The target is the Halobacterial output domain-containing protein from Halococcoides cellulosivorans, possibly a single domain of it: MAPSTAVVETVAYATDRDPTTLDPLYEAIDPDALDRLIRSSADRSAEAVVRFSYLDCTITVRADGTVVVDR

The starting binder is a nanobody (VHH) of 126 residues: EVQLQASGGGLVQAGGSLRLSCAASGRTLSNYVFAWFRQAPGKEREFVTAISGSSGETSYTDSVKGRFTISRDNAKNTVYLEMNSLKPEDTAVYYCATLQLAKGAIIFLSSFYKYWGQGTQVTVSS

Predicted complex (target, then binder):
């Protein structure tokens, strides 16, 4: 699963919403750029790579592709 | 091509203050995230702080929170690091770095930054 897709699905789950109803991710971060960044860091386990705001949540994506959503 | 020039380092007593500057040239950098990293002798380069391009969002490593402030002046293409309450453990070569990234994202890993300034030495004596 691409990191950008994982962000949308994780936020949808965290906010109890259908992913198709969320504002587009590209309004918060370029999804292709996010995917490229995480792919280039694949060997760094739990180290945070990027943090950004999306739908009033703080999103952290780690080097292993893990998505953390803080409401 | 972007070139960065870091300046403002020096020798200061513990508890003192310094202001570092990172002047960028080559192009308008409104969509660039800027970060300061530092490297003490014998240690790996570590993240200090960053400021996003479009949103102005900031992040700080825990050891500098409340003491350091990053800011940017897009008209001058310059990023500043105001360092207060300096401690001997802040002694390091400080590097500024940047990467074009849309919106308000912060990048923590040094290997992801494309453009780097020369370092400026900060020495804090006890």
């Amino acid at each position: 699963m691409a990191p950008s897709t994982a962000v949308v699905e994780t936020v949808a789950y965290a906010t109890d919403r259908d992913p198709t109803t969320l504002d587009p991710l590209y309004e918060a971060i370029d999804p292709d750029a996010l995917d490229r960044l995480i792919r280039s860091s694949a060997d760094r386990s739990a180290e945070a790579v990027v943090r950004f705001s999306y739908l009033d949540c703080t999103i952290t994506v780690r080097a292993d592709g893990t998505v953390v959503v803080d409401r | 091509e972007v070139q960065l020039q870091a300046s403002g380092g020096g020798l200061v007593q513990a508890g003192g203050s310094l202001r570092l500057s990172c002047a960028a040239s080559g192009r308008t950098l409104s969509n660039y995230v800027f970060a300061w990293f530092r490297q003490a002798p014998g240690k790996e380069r570590e993240f200090v702080t960053a400021i996003s391009g479009s949103s102005g969002e900031t992040s700080y490593t825990d050891s500098v929170k409340g003491r350091f402030t990053i800011s940017r002046d897009n008209a001058k293409n310059t990023v500043y690091l105001e360092m207060n309450s300096l401690k001997p453990e802040d002694t390091a070569v400080y590097y500024c770095a940047t990467l074009q990234l849309a919106k308000g994202a912060i990048i923590f890993l040094s290997s992801f930054y494309k453009y780097w300034g020369q370092g400026t030495q900060v020495t804090v004596s006890s």

The site on the target combines a strand (Val49, Val50, Arg51, Phe52), helical residues (Ala28, Ala33, Leu34, Leu37, Ser41) and loop residues (Ile29, Asp43, Glu47, Ala48, Ala63). Numbering runs sequentially along each chain and follows no antibody scheme. All structures and binding effects described here are computed predictions, not experimental measurements.

The starting binder engages mainly through CDR3. Its Ile106 and Phe108 form backbone-to-backbone hydrogen bonds with target Arg51 and Val49, respectively, and its Ile107, Phe108 and Leu109 pack along the target's Glu47 to Arg51 stretch. Binder Lys103 rests against target Glu27, Ala28 and Ile29, and binder Phe112 against target Leu37, Ser41 and Val49. From CDR2, Thr58 and Ser59 hydrogen-bond to target Arg51. Each design is made from, and compared with, the parent sequence, meaning the best binder up to that point.

The CDR2 swap p.Ser59Trp is predicted to be detrimental to binding, relative to the parent sequence. Binder Ser59 hydrogen-bonds to target Arg51, whereas the tryptophan variant cannot be placed on the target with confidence. A plausible reading is that the indole is too bulky for this spot. The swap is dropped.

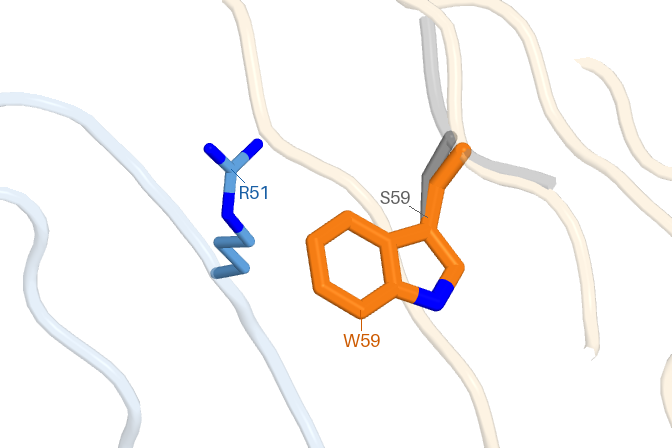
Close-up of p.Ser59Trp with target Arg51, showing the old side chain in gray, the new one in orange and the target in blue. Throughout, dashed lines are the polar contacts of just the one model drawn; the text follows the consensus of the predictions, so the two can differ.

Introducing p.Phe112Ala into CDR3 raises the binder's predicted affinity. The phenylalanine lies against target Leu37, Ser41 and Val49, and the alanine reaches only Leu37. Elsewhere, binder Ala102 gains contact with target Ile29, binder Ser59 loses its hydrogen bond to target Arg51, and binder Lys103 leaves target Glu27 and Ala28. These changes, mostly losses, do not explain the gain, though removing the ring may let the loop settle more comfortably. This design becomes the parent sequence.

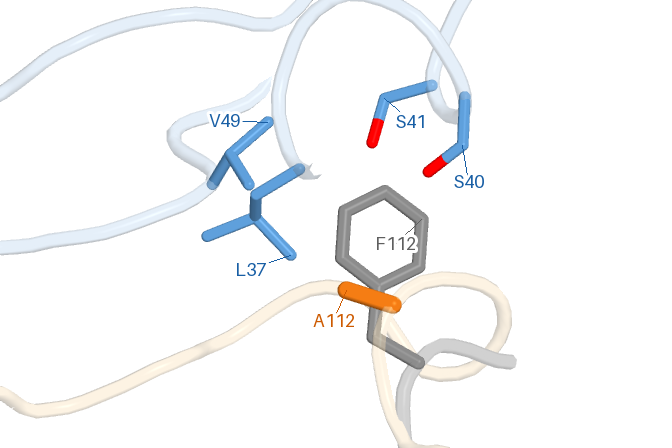
Close-up of p.Phe112Ala with target Leu37, Ser40, Ser41 and Val49.

Grafting p.Ile106Val and p.Phe108Gln onto the parent sequence greatly loosens its modelled grip on the target. These CDR3 residues pair their backbones with target Arg51 and Val49, and the phenylalanine also packs along that strand. The variant has no reliable bound arrangement. Shortening one hydrophobic side chain and replacing the other with a polar amide may undermine the pairing, but their effects cannot be separated here. Neither swap is kept.

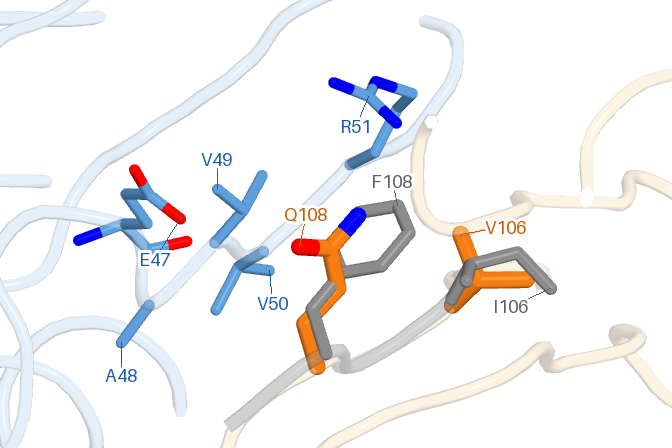
Close-up of p.Ile106Val and p.Phe108Gln with target Glu47 through Arg51.

The double substitution p.Leu101Val and p.Ala105Ser, also in CDR3, sharply reduces predicted affinity. In the parent sequence, Leu101 sits against target Ile29 and Ala33, while Ala105 grazes target Val50, Arg51 and Phe52. The variant yields no trustworthy complex. Valine may be too short to reach the nonpolar patch, or serine may put a hydroxyl where it has no room or partner. Both swaps are discarded.

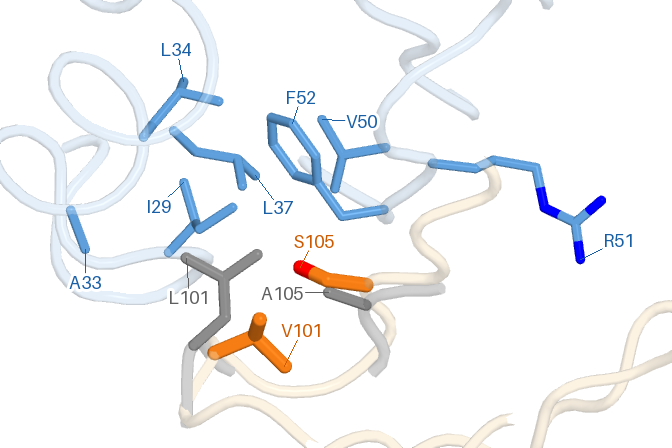
Close-up of p.Leu101Val and p.Ala105Ser, laid onto the parent sequence's pose, with target residues including Ile29, Ala33, Val50 and Phe52.

Taken on its own, p.Ile106Asp appears in the prediction to disfavor binding strongly. The isoleucine's backbone bonds to that of target Arg51, and with aspartate the binder's placement becomes uncertain. Aspartate is charged and a poor strand former, so it may fail to hold CDR3 in the shape that this bond requires. The parent sequence stands.

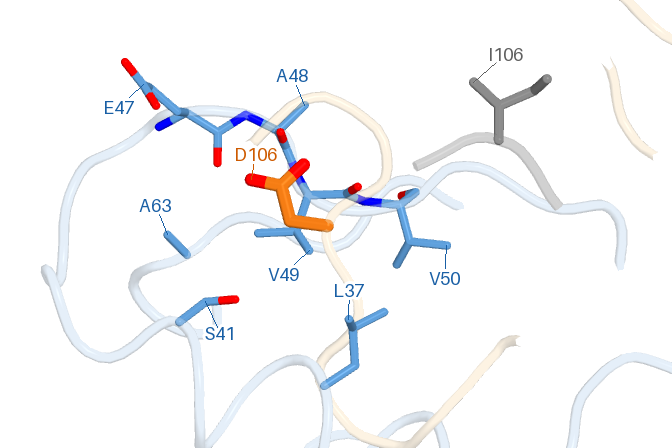
Close-up of p.Ile106Asp, laid onto the parent sequence's pose, with target residues including Leu37, Ser41, Val49 and Val50.

Judged against the parent sequence, p.Ile106Ala confers greatly diminished predicted binding. Again, a complex with a backbone bond to target Arg51 gives way to one that cannot be modelled reliably. Alanine is uncharged, so charge alone cannot account for this position's sensitivity. Since alanine has the same backbone bonding groups as isoleucine, the inference is that the larger, branched side chain supports the loop's conformation. Binder Ile106 stays.

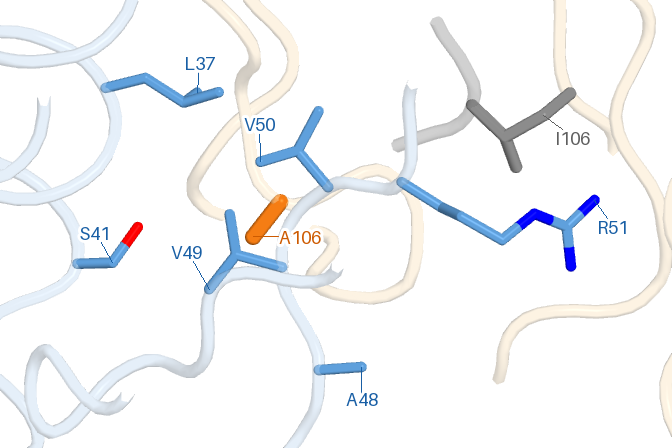
Close-up of p.Ile106Ala, laid onto the parent sequence's pose, with target Leu37, Ser41 and Ala48 through Arg51.

Together, p.Ser59Ala in CDR2 and p.Ala102Ser in CDR3 are expected to be beneficial for binding, relative to the parent sequence. Binder residue 59 only brushes target Arg51, as either serine or alanine. Binder Ser102 keeps the alanine's packing against target Ile29 and adds a hydrogen bond to the backbone of target Ala28. A small hydroxyl suits an accessible backbone group, which offers a possible explanation, although this design isolates neither swap. Both are carried forward.

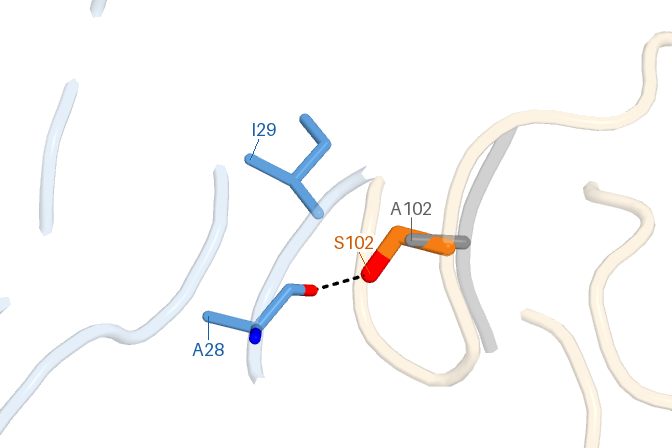
Close-up of p.Ala102Ser with target Ala28 and Ile29.

Introducing p.Ile107Val into CDR3 raises the computed affinity. The isoleucine makes only glancing contact with target Leu37, Val49 and Val50, while the valine settles against Val50. Valine retains the beta branching that suits an extended backbone and, being one carbon smaller, may fit more neatly. Binder Ser102 loses its hydrogen bond to target Ala28, so the advantage does not depend on that bond. This design is the new parent sequence.

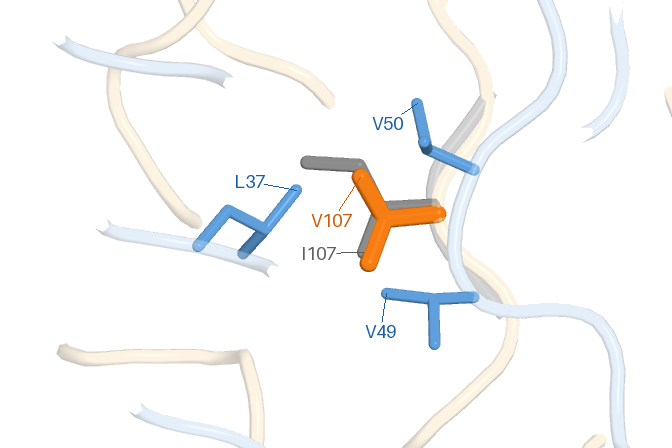
Close-up of p.Ile107Val with target Leu37, Val49 and Val50.

Grafting the reversion p.Ala59Ser onto the parent sequence leaves its predicted grip about unchanged. Either side chain merely skims target Arg51, and restoring the hydroxyl does not restore the starting hydrogen bond. This suggests that p.Ala102Ser supplies the gain in the earlier pair, with the caveat that the background now includes Val107. The parent sequence keeps Ala59.

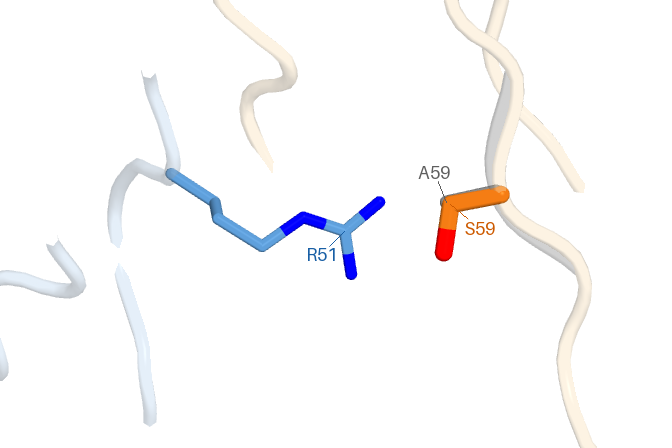
Close-up of p.Ala59Ser with target Arg51.

The p.Ile106Pro substitution severely reduces modelled affinity. Where isoleucine pairs with the backbone of target Arg51, proline leaves the binder without a dependable position on the target. Proline lacks an amide hydrogen and restricts the backbone, both poor traits for strand pairing. The result fits the idea that this position must support an extended conformation, and the swap is dropped.

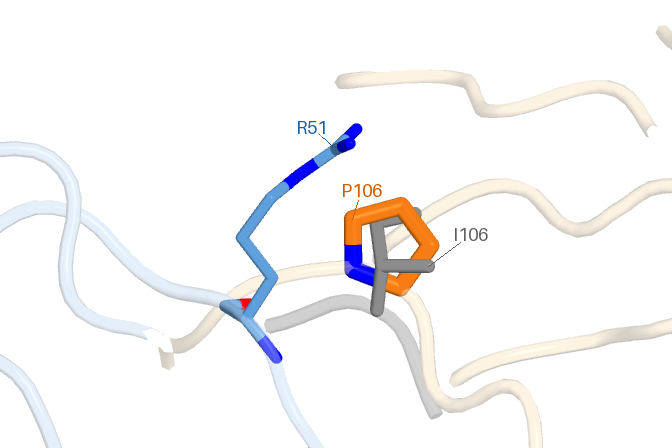
Close-up of p.Ile106Pro, laid onto the parent sequence's pose, with target Arg51.

Taken as a pair, p.Ala59Ser and p.Leu109Gln appear binding-neutral in the prediction. Binder residue 59 stays in marginal contact with target Arg51. In CDR3, Leu109 lies against target Glu47 and Val49, and glutamine retains only Val49, while binder Phe108 picks up target Val50. Because p.Ala59Ser is neutral alone, position 109 seems to accept a polar side chain of similar size. The parent sequence is unchanged.

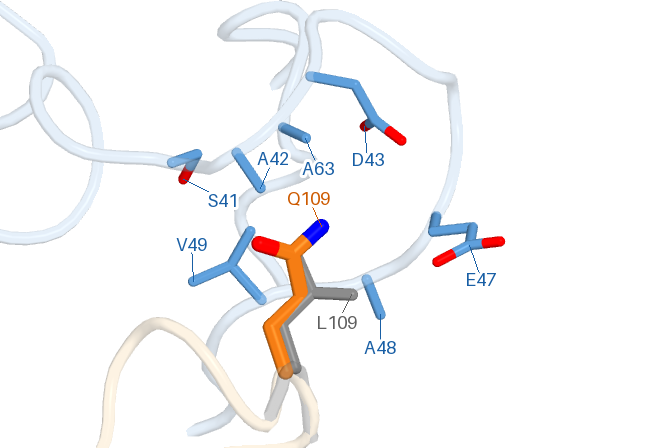
Close-up of p.Leu109Gln with target residues including Ser41, Asp43, Glu47 and Val49.

Judged against the parent sequence, p.Leu109Ile confers essentially no change in computed binding. Isoleucine covers target Glu47 and Val49 as leucine does, and binder Phe108 again gains contact with target Val50. This part of the site seems indifferent to where the side chain branches. Binder Leu109 is retained.

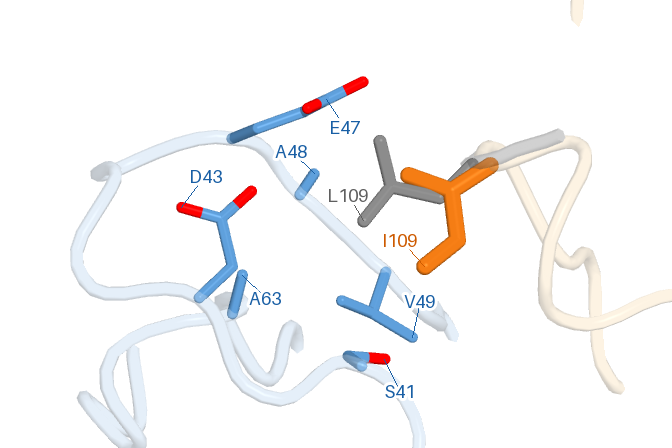
Close-up of p.Leu109Ile with target residues including Glu47, Ala48 and Val49.

The combination of p.Leu109Gln and p.Ser111Gly in CDR3 is predicted to be roughly neutral for binding. Here binder Gln109 keeps target Val49 and exchanges packing against Glu47 for a hydrogen bond to Ser41. Binder Ser111 lightly touches that same target serine, while glycine makes no consistent contact. The gains and losses may cancel, or may each matter little. Neither swap is adopted.

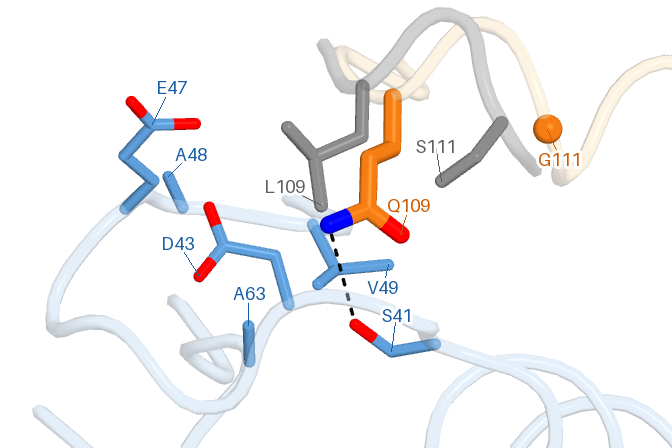
Close-up of p.Leu109Gln and p.Ser111Gly with target residues including Ser41, Glu47 and Val49.

Introducing p.Ala105Lys into CDR3 lowers the expected affinity by a large margin. The alanine is just within reach of target Ile29, Val50, Arg51 and Phe52, and the lysine variant finds no convincing way to dock. Light contact need not mean spare room: a long, positively charged side chain probably fits badly among mostly nonpolar residues and beside an arginine. The result for the earlier design containing Ser105 is compatible with a tight, nonpolar space. The alanine stays.

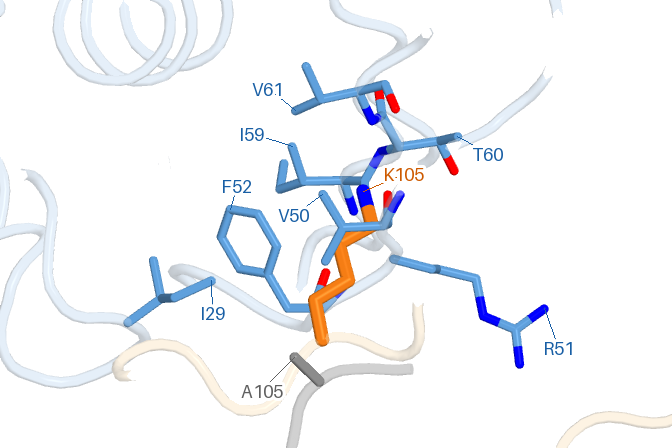
Close-up of p.Ala105Lys, laid onto the parent sequence's pose, with target residues including Ile29, Val50, Arg51 and Phe52.

Grafting p.Ser102Met and p.Ile106Val onto the parent sequence greatly loosens its predicted grip. Binder Val106 keeps the backbone bond to target Arg51 and also packs against it, while binder residue 102 moves from target Ile29 to Asp30. Binder Lys103 gains target Ala28 and binder Phe108 gains target Val49 and Val50, but binder Leu101 comes away from target Ile29 and Ala33. That hydrophobic loss may outweigh the new contacts. Either the methionine's bulk or weaker loop support from valine could be responsible, and both swaps are dropped.

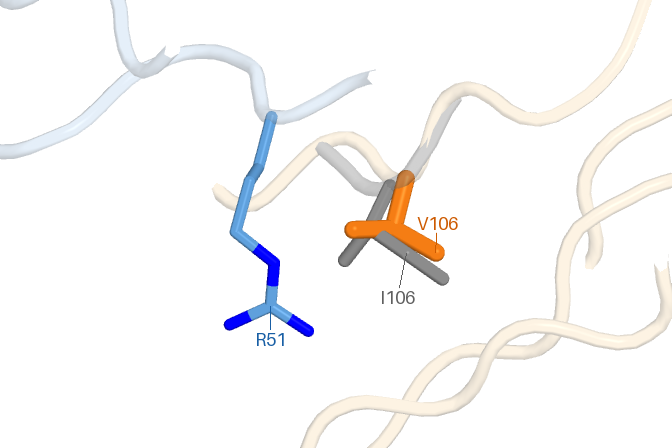
Close-up of p.Ile106Val with target Arg51.

The double substitution p.Leu101Asn and p.Ala112Thr in CDR3 strongly reduces computed affinity. Binder Leu101 covers target Ile29, Ala33 and Leu37, whereas asparagine holds no lasting contact, and binder Thr112 only grazes the Leu37 against which alanine packs. The binder shifts: its Thr58, Ser102 and Val107 lose their contacts with target Arg51, Ile29 and Val50, respectively. Instead, binder Glu57 hydrogen-bonds to target Ser53, and binder Lys103 meets target Glu27 and Ala28. A polar amide is probably a poor match for the hydrophobic patch, although the threonine may contribute too. Neither swap is kept.

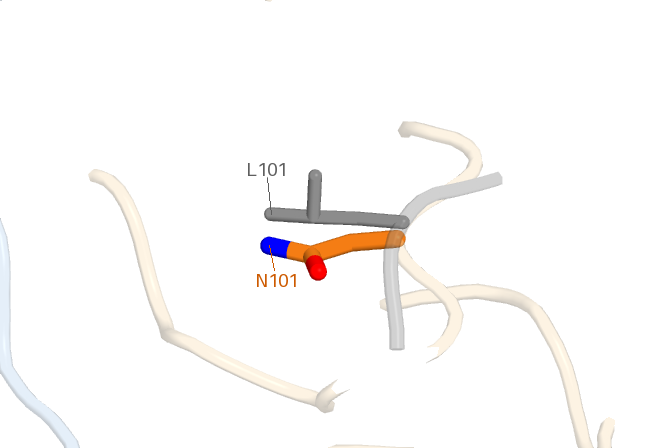
Close-up of p.Leu101Asn, with the parent binder laid onto the variant's pose.

The best design overall carries p.Ser59Ala, p.Ala102Ser, p.Ile107Val and p.Phe112Ala. Its interface is modelled with confidence, and it is predicted to bind far better than the starting nanobody.

Its sequence is: EVQLQASGGGLVQAGGSLRLSCAASGRTLSNYVFAWFRQAPGKEREFVTAISGSSGETAYTDSVKGRFTISRDNAKNTVYLEMNSLKPEDTAVYYCATLQLSKGAIVFLSSAYKYWGQGTQVTVSS

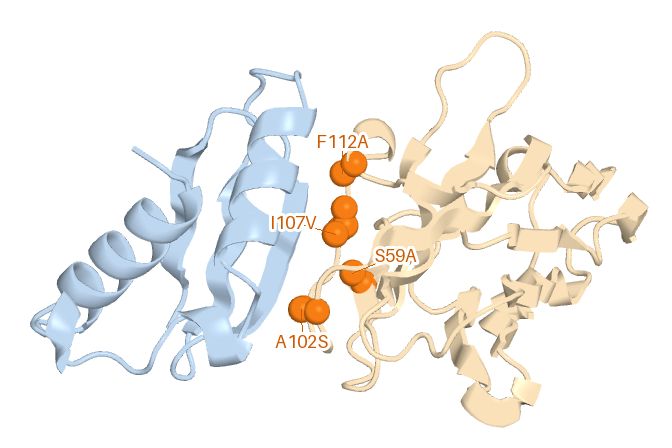
The whole final complex, with the target in pale blue, the binder in pale orange and the side chains that differ from the start as orange spheres.

For this target, the predictions favor a CDR3 that pairs with the strand at target Val49 and Arg51 while covering the hydrophobic patch of target Ile29, Ala33 and Leu37. Binder Ile106 and Phe108 provide the pairing, binder Leu101 covers the patch, and Thr58 in CDR2 adds a backbone hydrogen bond to target Arg51. The case for isoleucine at 106 is the firmest, because it rests on single swaps. The preferences for leucine at 101 and an aromatic ring at 108 are inferred from paired swaps only.

Around that core, the predictions favor small binder side chains: serine at 102, alanine at 105 and 112, valine at 107, and alanine or serine at 59. Binder position 109 is permissive, accepting leucine, isoleucine or glutamine, and glycine at 111 is tolerated alongside Gln109. The predictions disfavor tryptophan at 59, lysine at 105, and aspartate, alanine or proline at 106, as well as designs that pull binder residue 101 away from the hydrophobic patch, even when they add contacts elsewhere.